# Tuning an antibody Fv against aspartate kinase

The target is bacterial aspartate kinase: MRCSPALTLHVLAERLAVCRLPGWRPLPDWVDLTDRLVSVTRCGDELSIVCAETRVPVAAAEDSALEVVPGWRALRVVGPLDFALIGILADLASRLAAAEVSLFALSTFDTDLILVREGDLGRAVAALEHAHTVLHAGV

The starting Fv, with VH and VL each numbered sequentially: VH: QVQLVESGGGVVQPGRSLRLSCAASGFTFSSYGMHWVRQAPGKGLEWVAVIMPKGSWKRYADSVRGRFTISRDNSKNTLFLQVTSLRAEDTAVYYCAKGKIGGGVYIAYWGQGTPVTVSS VL: DIQMTQSPSTLSASVGDRVTITCRASQSVRNALAWYQQKPGKAPKLLIYKASNLQSGVPSRFSGSGSGTEFTLTISSLQPDDFATYYCQQVWYSFTFGQGTKVDIK

Modelled complex:
Amino acid sequence: MRCSPALTLHVLAERLAVCRLPGWRPLPDWVDLTDRLVSVTRCGDELSIVCAETRVPVAAAEDSALEVVPGWRALRVVGPLDFALIGILADLASRLAAAEVSLFALSTFDTDLILVREGDLGRAVAALEHAHTVLHAGV
Amino acid sequence: QVQLVESGGGVVQPGRSLRLSCAASGFTFSSYGMHWVRQAPGKGLEWVAVIMPKGSWKRYADSVRGRFTISRDNSKNTLFLQVTSLRAEDTAVYYCAKGKIGGGVYIAYWGQGTPVTVSS
Amino acid sequence: DIQMTQSPSTLSASVGDRVTITCRASQSVRNALAWYQQKPGKAPKLLIYKASNLQSGVPSRFSGSGSGTEFTLTISSLQPDDFATYYCQQVWYSFTFGQGTKVDIK
Repeated sequence: MRCSPALTLHVLAERLAVCRLPGWRPLPDWVDLTDRLVSVTRCGDELSIVCAETRVPVAAAEDSALEVVPGWRALRVVGPLDFALIGILADLASRLAAAEVSLFALSTFDTDLILVREGDLGRAVAALEHAHTVLHAGV
Repeated sequence: QVQLVESGGGVVQPGRSLRLSCAASGFTFSSYGMHWVRQAPGKGLEWVAVIMPKGSWKRYADSVRGRFTISRDNSKNTLFLQVTSLRAEDTAVYYCAKGKIGGGVYIAYWGQGTPVTVSS
Repeated sequence: DIQMTQSPSTLSASVGDRVTITCRASQSVRNALAWYQQKPGKAPKLLIYKASNLQSGVPSRFSGSGSGTEFTLTISSLQPDDFATYYCQQVWYSFTFGQGTKVDIK
């Protein structure tokens, strides 16, 4: 078991939305899988979607089964991360929990992304900078 | 009968603020998306803002983003628009408007409008 | 963001004429398109929603068609009550109005 390494995280500039549909629903046509950041997970009774906030049309308000939580920002761990590493996500989540920041976690083949509410971004960055390097996108 | 009655308009200097109100009756206010739409003298319609029944959805026109705040008080059946940092181009009649059904993206009911004039 | 362009900006017509107004979106708005009528000094009135659905209480001489980026409002036989300004509005991405089309008596 390795000690948790010091990480570098990039704060992505894009505002994201976390969306939910019933698991039997097809993927909405406004989800563009060619976007730089998009996540679609079908799990049992749920279809979960993460996409740019601007991709969600206002007409989606007519869909009573769709739930949208806007106003998320992503912190992406610089990867690739070795699958043998242990406790990466646990370390990040523990630090955010200590700072009373709620998170939405995503894992990809290469790395992890942590989503936080826009209003919590400052607290999240401060909590993570104790042990990690946090860089803002476009800087 | 659906009724929407706007108030709070007036003549103000640039850089000042107003709070527009819309008293709603004749429908279940908390179940509908509500809009503000404005019309400058002799000009076309310009959508300003929407607030959906589920309070996580507020949207603003680019021309007012960061300066205007839409809100609602469902216990008093009242829609609000806080207008700050006013500019001459914000001079318009401001309409309160109600969506047709449910989430309410199609605007079917309009108030009489309240005039706002931004002038030194 | 998205532009909504109406043509013509004005037109002159006589009672009984067939009138067609076009609205073009800079991107596809599917069928999420509304048409409004406004008379001087009054609030707008919804005519058509979802590109082609007639609002309750609107005369059947009004019809809407189109999808994607191009839409039309048709008045099959113009009546005296129809001299007004007409606006399209997209409601897919946002709530953008077209610039309006004024229909004047010839």

All structures and outcomes described here are computed predictions, and none has been measured in an experiment.

## 1. VH Met52Phe

Problem: Is it true that VH Met52Phe, in CDR-H2, would leave binding unaffected?

Solution: No, predicted binding rises sharply, and this variant becomes the incumbent, the design on which further swaps are made. Methionine only grazes target Ala61, whereas phenylalanine packs against both Val58 and Ala61. VH Trp57 also gains contact with that alanine. A broad, rigid ring probably covers these small nonpolar side chains on the target's helix better than a flexible chain can.

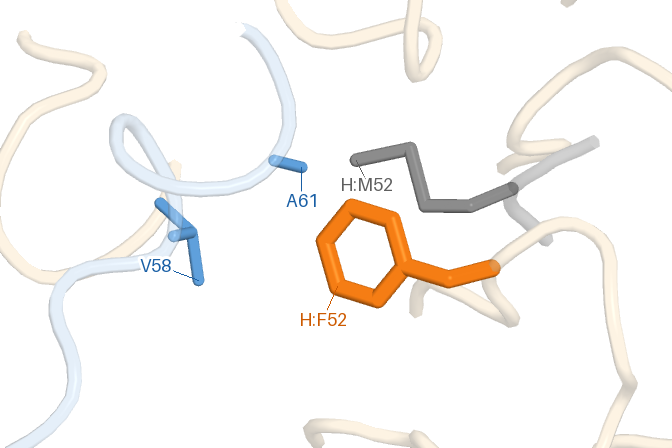
VH Met52Phe beside target Val58 and Ala61, with the old side chain gray, the new one orange and target residues blue. The close-ups each come from a single predicted structure, whose polar contacts are dashed; a bond that most other predictions lack is treated as absent in the text.

## 2. VH Gly103Asn

Problem: Consider VH Gly103Asn, in CDR-H3. Is it worth making?

Solution: Probably not, since binding is predicted to fall. Either residue only brushes target Ala61 and Glu62, but backbone hydrogen bonds disappear elsewhere, from VH Gly104 to target Glu62 and from VL Val91 to target Ala59. Glycine may allow a loop shape that asparagine disfavors. The incumbent stays.

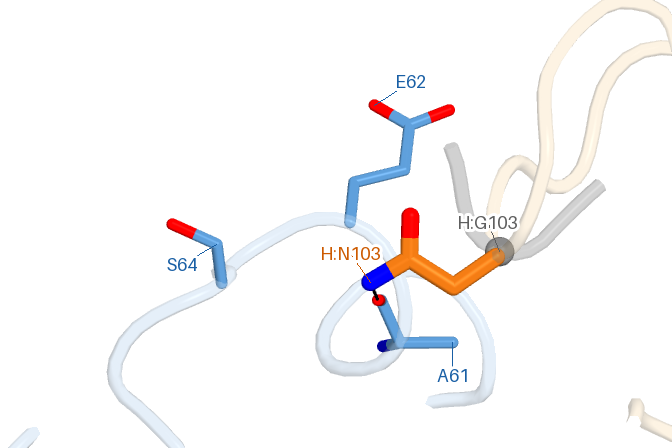
VH Gly103Asn with target Ala61, Glu62 and Ser64.

## 3. VH Trp57Ile and VL Val91Ile

Problem: Does pairing VH Trp57Ile in CDR-H2 with VL Val91Ile in CDR-L3 weaken or strengthen the association?

Solution: It greatly weakens the predicted association, and neither swap is kept. In the incumbent, VH Trp57 lies against target Val56, Ala61, Val68 and Pro70, while VL Val91 bonds backbone to backbone with target Ala59. The variant cannot be placed reliably on the target. Losing the wide tryptophan ring is a plausible cause, but the effects of the two swaps cannot be separated.

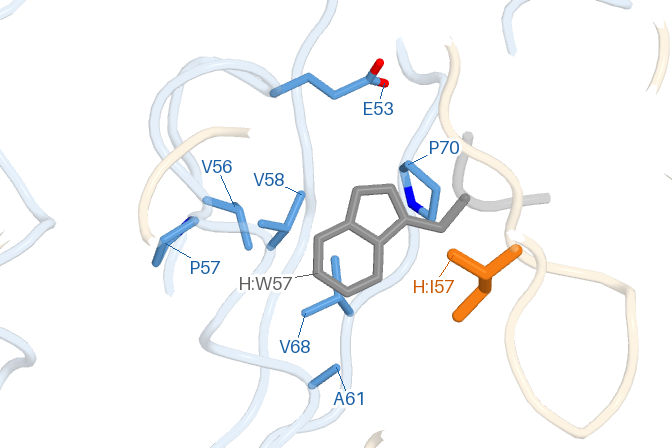
VH Trp57Ile amid target residues including Val56, Ala61, Val68 and Pro70.

## 4. VH Phe52Val

Problem: Would VH Phe52Val leave binding as it is?

Solution: No, predicted binding drops steeply, so phenylalanine stays. Its ring covers target Val58 and Ala61, and with valine no dependable bound arrangement emerges. Since methionine also does much worse here, being nonpolar seems insufficient. The site probably needs the reach and flat face of the ring.

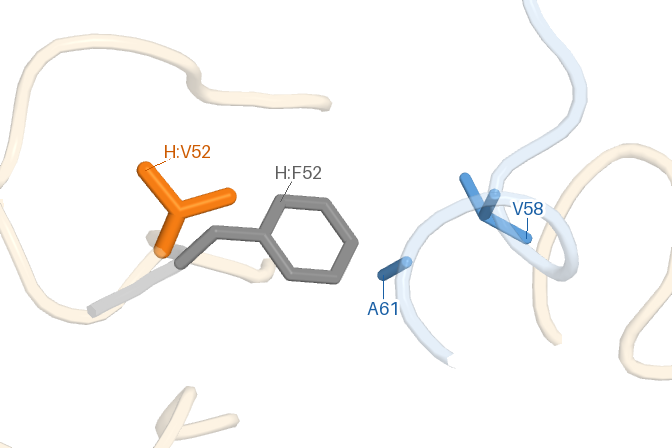
VH Phe52Val, laid onto the earlier design's pose, with target Val58 and Ala61.

## 5. VL Val91Ser

Problem: Is VL Val91Ser, in CDR-L3, a worthwhile swap?

Solution: Probably not. Weaker binding is expected, and the incumbent stands. Valine's backbone hydrogen bond to target Ala59 is lost, and serine only skims Val58 and Ala59. VH Gly104 and Val105 also lose their backbone bonds to target Glu62, which suggests that the valine side chain helps support the neighboring CDR-H3 loop.

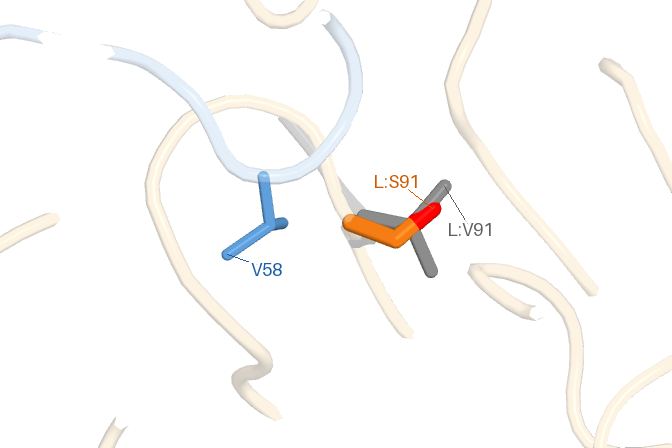
VL Val91Ser near target Val58.

## 6. VL Ser94Met

Problem: Does VL Ser94Met, in CDR-L3, loosen or tighten the hold on the target?

Solution: It does neither in the prediction, and serine is retained. Both residues make only glancing contact with target Val58. Nearby, VL Tyr93 gains packing against target Pro57 while VH Phe52 loses it against target Val58. These shifts may offset each other, and the longer side chain finds no new surface of its own.

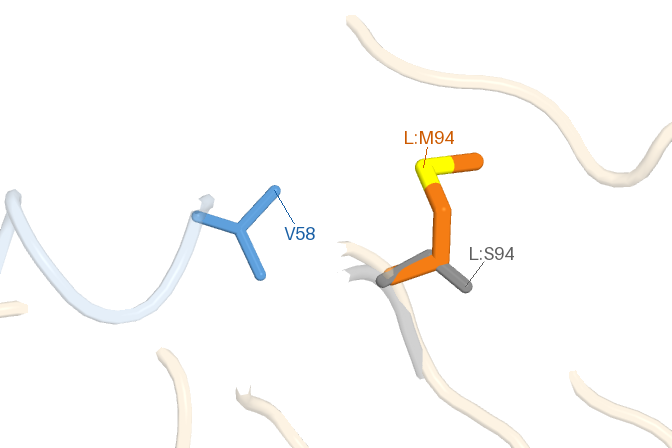
VL Ser94Met near target Val58.

## 7. VH Val105Leu

Problem: Is it true that VH Val105Leu, in CDR-H3, would make no difference to binding?

Solution: No, modelled binding drops, and the swap is discarded. Valine rests against target Ala59 and Glu62 and bonds to the latter through its backbone. Leucine adds contact with target Val58 but gives up that bond. The VH Gly104 bond to target Glu62 and the VL Val91 bond to target Ala59 also go, although VH Gly103 picks one up with Glu62. The extra reach seems to come at the price of a displaced loop.

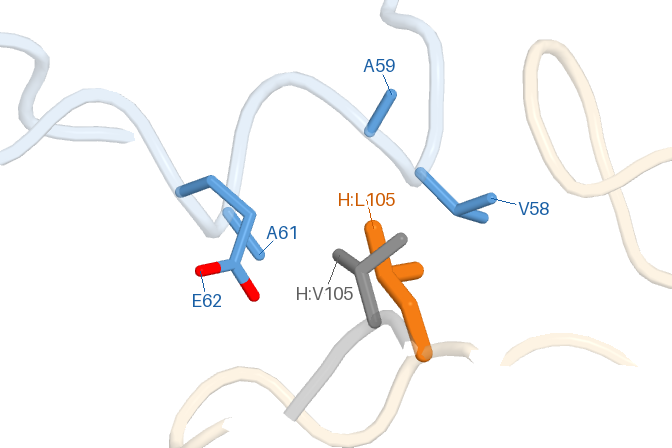
VH Val105Leu with target Val58, Ala59, Ala61 and Glu62.

## 8. VH Val105Ile

Problem: What about VH Val105Ile at the same position? Is it worth it?

Solution: Not for binding, as essentially no change is expected, and valine stays. Isoleucine keeps the packing against target Ala59 and Glu62, and VH Trp57 gains contact with target Ala60. The residue's own backbone bond to target Glu62 is lost, as is that of VL Val91 to target Ala59, so neither looks indispensable. Isoleucine branches next to the backbone as valine does, which may be why the VH Gly104 bond survives here and not with leucine.

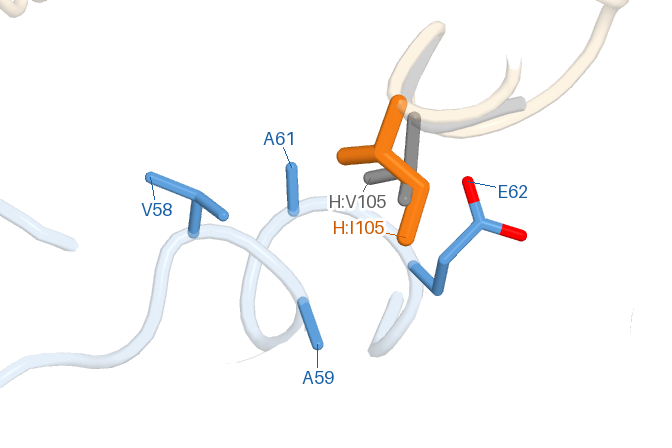
VH Val105Ile with target Val58, Ala59, Ala61 and Glu62.

## 9. VL Arg30Ala

Problem: Does VL Arg30Ala, in CDR-L1, weaken or strengthen the association?

Solution: It weakens the computed association severely, so the incumbent keeps arginine. That side chain forms a salt bridge with target Asp29, which short, uncharged alanine cannot do, and the variant has no trustworthy placement on the target. The charge pair probably acts as an anchor for VL.

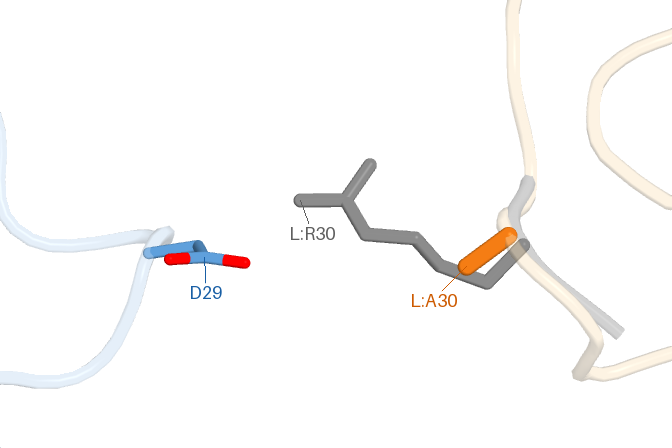
VL Arg30Ala opposite target Asp29.

## 10. VH Trp57Tyr and VH Ile101Lys

Problem: Would binding be unaffected by VH Trp57Tyr in CDR-H2 together with VH Ile101Lys in CDR-H3?

Solution: No, it is predicted to fall, and both swaps are dropped. Tryptophan spans target Val56, Ala61, Val68 and Pro70, but tyrosine holds only Pro70. Isoleucine lightly touches target Glu62, while lysine makes no lasting contact despite its complementary charge.

VH Phe52 also slips off target Val58, and VH Arg59 loses its hydrogen bond to the backbone of target Val56, though VH Gly103 gains one to target Glu62. The smaller ring may explain the decline, but the lysine could contribute too.

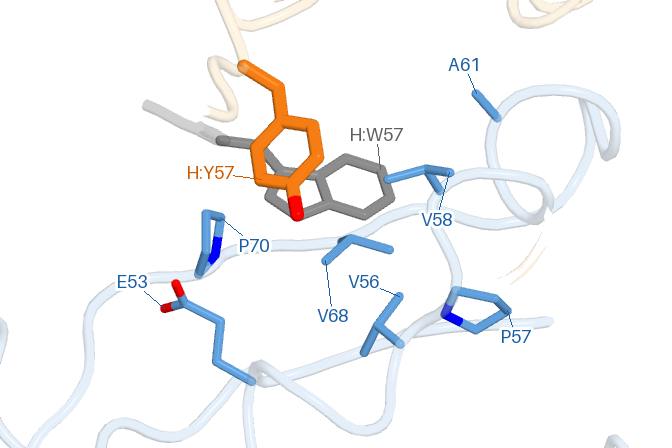
VH Trp57Tyr amid target residues including Val56, Ala61, Val68 and Pro70.

## 11. VL Trp92Ile

Problem: Suppose CDR-L3 takes VL Trp92Ile. Does that pay off?

Solution: Probably not, because a large loss of binding is predicted. Tryptophan packs against target Trp30, Pro57 and Ala59, and its backbone pairs with that of target Val58 and Ala59. With isoleucine, no convincing complex is obtained. A compact side chain likely cannot bridge this wide nonpolar patch, and the incumbent is unchanged.

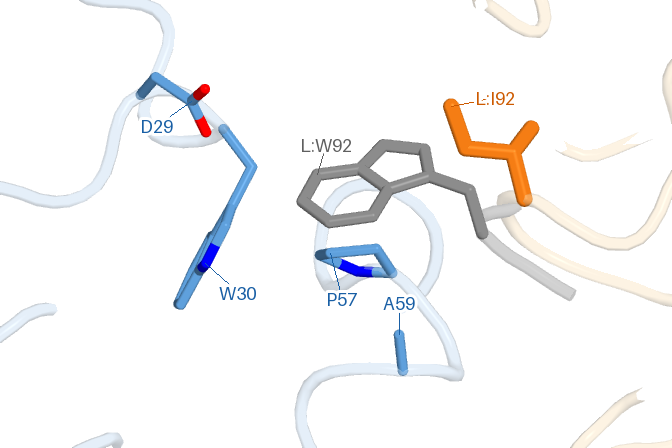
VL Trp92Ile with target Asp29, Trp30, Pro57 and Ala59.

## 12. VH Ser56Asp

Problem: Does VH Ser56Asp, in CDR-H2, make the association weaker or stronger?

Solution: Neither, according to the prediction, and the swap is not carried forward. Serine grazes target Pro70, and aspartate sits more fully against it. Proline offers a carboxylate neither an opposite charge nor a hydrogen bond donor, so the closer contact probably earns little.

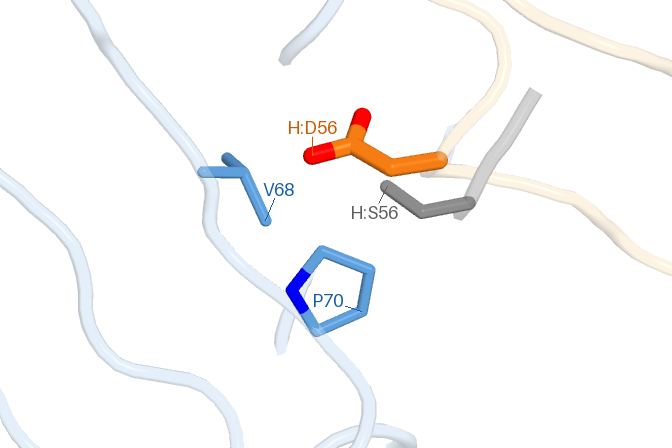
VH Ser56Asp beside target Val68 and Pro70.

## 13. VL Tyr93Met

Problem: Is it true that VL Tyr93Met, in CDR-L3, would leave binding unchanged?

Solution: No, predicted binding rises, and this variant becomes the incumbent. Tyrosine only brushes target Val58, whereas methionine settles against target Arg55 and Pro57. Its flexible, nonpolar chain may follow the contour of this target loop more easily than a stiff ring.

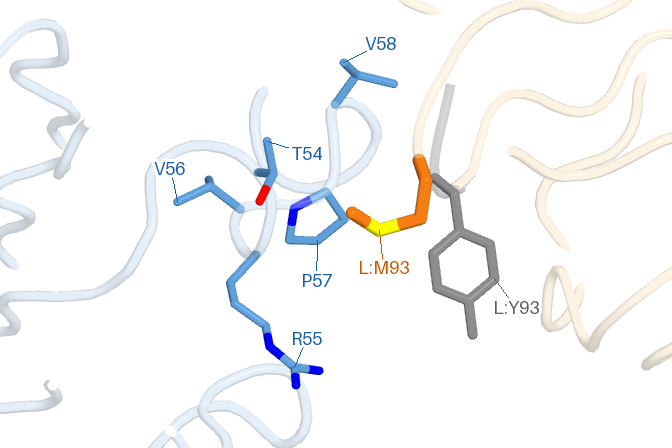
VL Tyr93Met along target Thr54, Arg55, Val56, Pro57 and Val58.

## 14. VH Gly55Asn and VL Ala32Phe

Problem: Consider VH Gly55Asn in CDR-H2 with VL Ala32Phe in CDR-L1. Is the pair worth it?

Solution: Probably, yes. A gain in binding is predicted, and both swaps join the incumbent. Glycine has no persistent target contact, while asparagine hydrogen-bonds to the backbone of target Val68 and packs against Val69. Phenylalanine turns alanine's faint touch on target Ala59 into packing. Target Glu62 also gains a backbone bond from VH Gly103 and contact with VH Tyr106.

An amide suits the exposed backbone of a strand, and a ring suits a small nonpolar side chain. Either swap could therefore help, and neither can be credited alone.

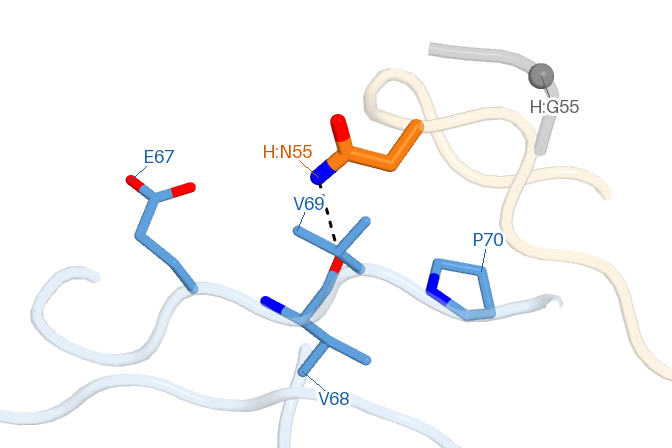
VH Gly55Asn, with the old binder laid onto the new pose, beside target Glu67, Val68, Val69 and Pro70.

## The resulting design

The best design overall carries VH Met52Phe, VH Gly55Asn, VL Ala32Phe and VL Tyr93Met. It is predicted to bind far better than the starting Fv, and its interface is modelled with confidence.

Its sequence is: VH: QVQLVESGGGVVQPGRSLRLSCAASGFTFSSYGMHWVRQAPGKGLEWVAVIFPKNSWKRYADSVRGRFTISRDNSKNTLFLQVTSLRAEDTAVYYCAKGKIGGGVYIAYWGQGTPVTVSS VL: DIQMTQSPSTLSASVGDRVTITCRASQSVRNFLAWYQQKPGKAPKLLIYKASNLQSGVPSRFSGSGSGTEFTLTISSLQPDDFATYYCQQVWMSFTFGQGTKVDIK

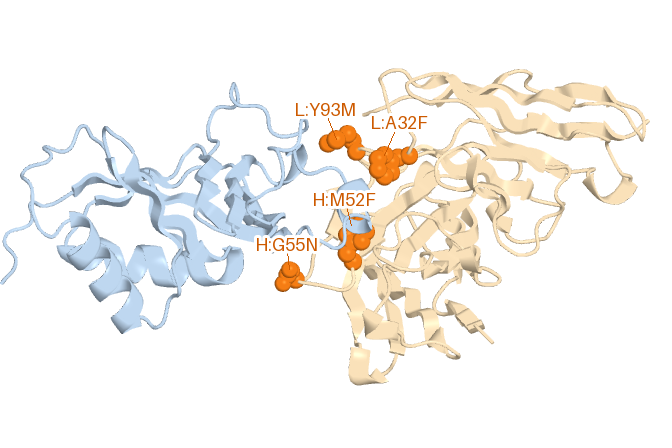
The whole final complex, with the target pale blue, the binder pale orange and side chains that differ from the start as orange spheres.

## What this target wants from a binder

The predictions favor large aromatic side chains around the mostly nonpolar target stretch from Val56 to Ala61. VH Phe52 and VL Trp92 have the clearest support. VH Trp57 also appears important, although it is only ever replaced alongside another swap. Flexible VL Met93 is favored against target Pro57, and VL Phe95, which is never varied, adds packing against target Val58. VH Asn55 and VL Phe32 are favored as a pair, offering an amide to the target's strand and a ring to its Ala59.

Among polar contacts, the predictions favor positively charged VL Arg30 opposite target Asp29, and a CDR-H3 that presents its backbone to target Glu62. That loop does best with glycine at VH 103, valine or isoleucine at VH 105, and valine nearby at VL 91. In the final model, VH Lys54 also forms a salt bridge with target Glu67, and VH Arg59 bonds to the backbone of target Glu53 and Val56, though neither is tested by a swap.

The predictions argue against shrinking the central aromatics, removing the VL Arg30 charge, or making swaps that cost VH Gly104 its bond to target Glu62. They show no benefit from methionine at VL 94 or aspartate at VH 56. Added contact appears to help when its chemistry suits the target surface and the existing anchors stay in place.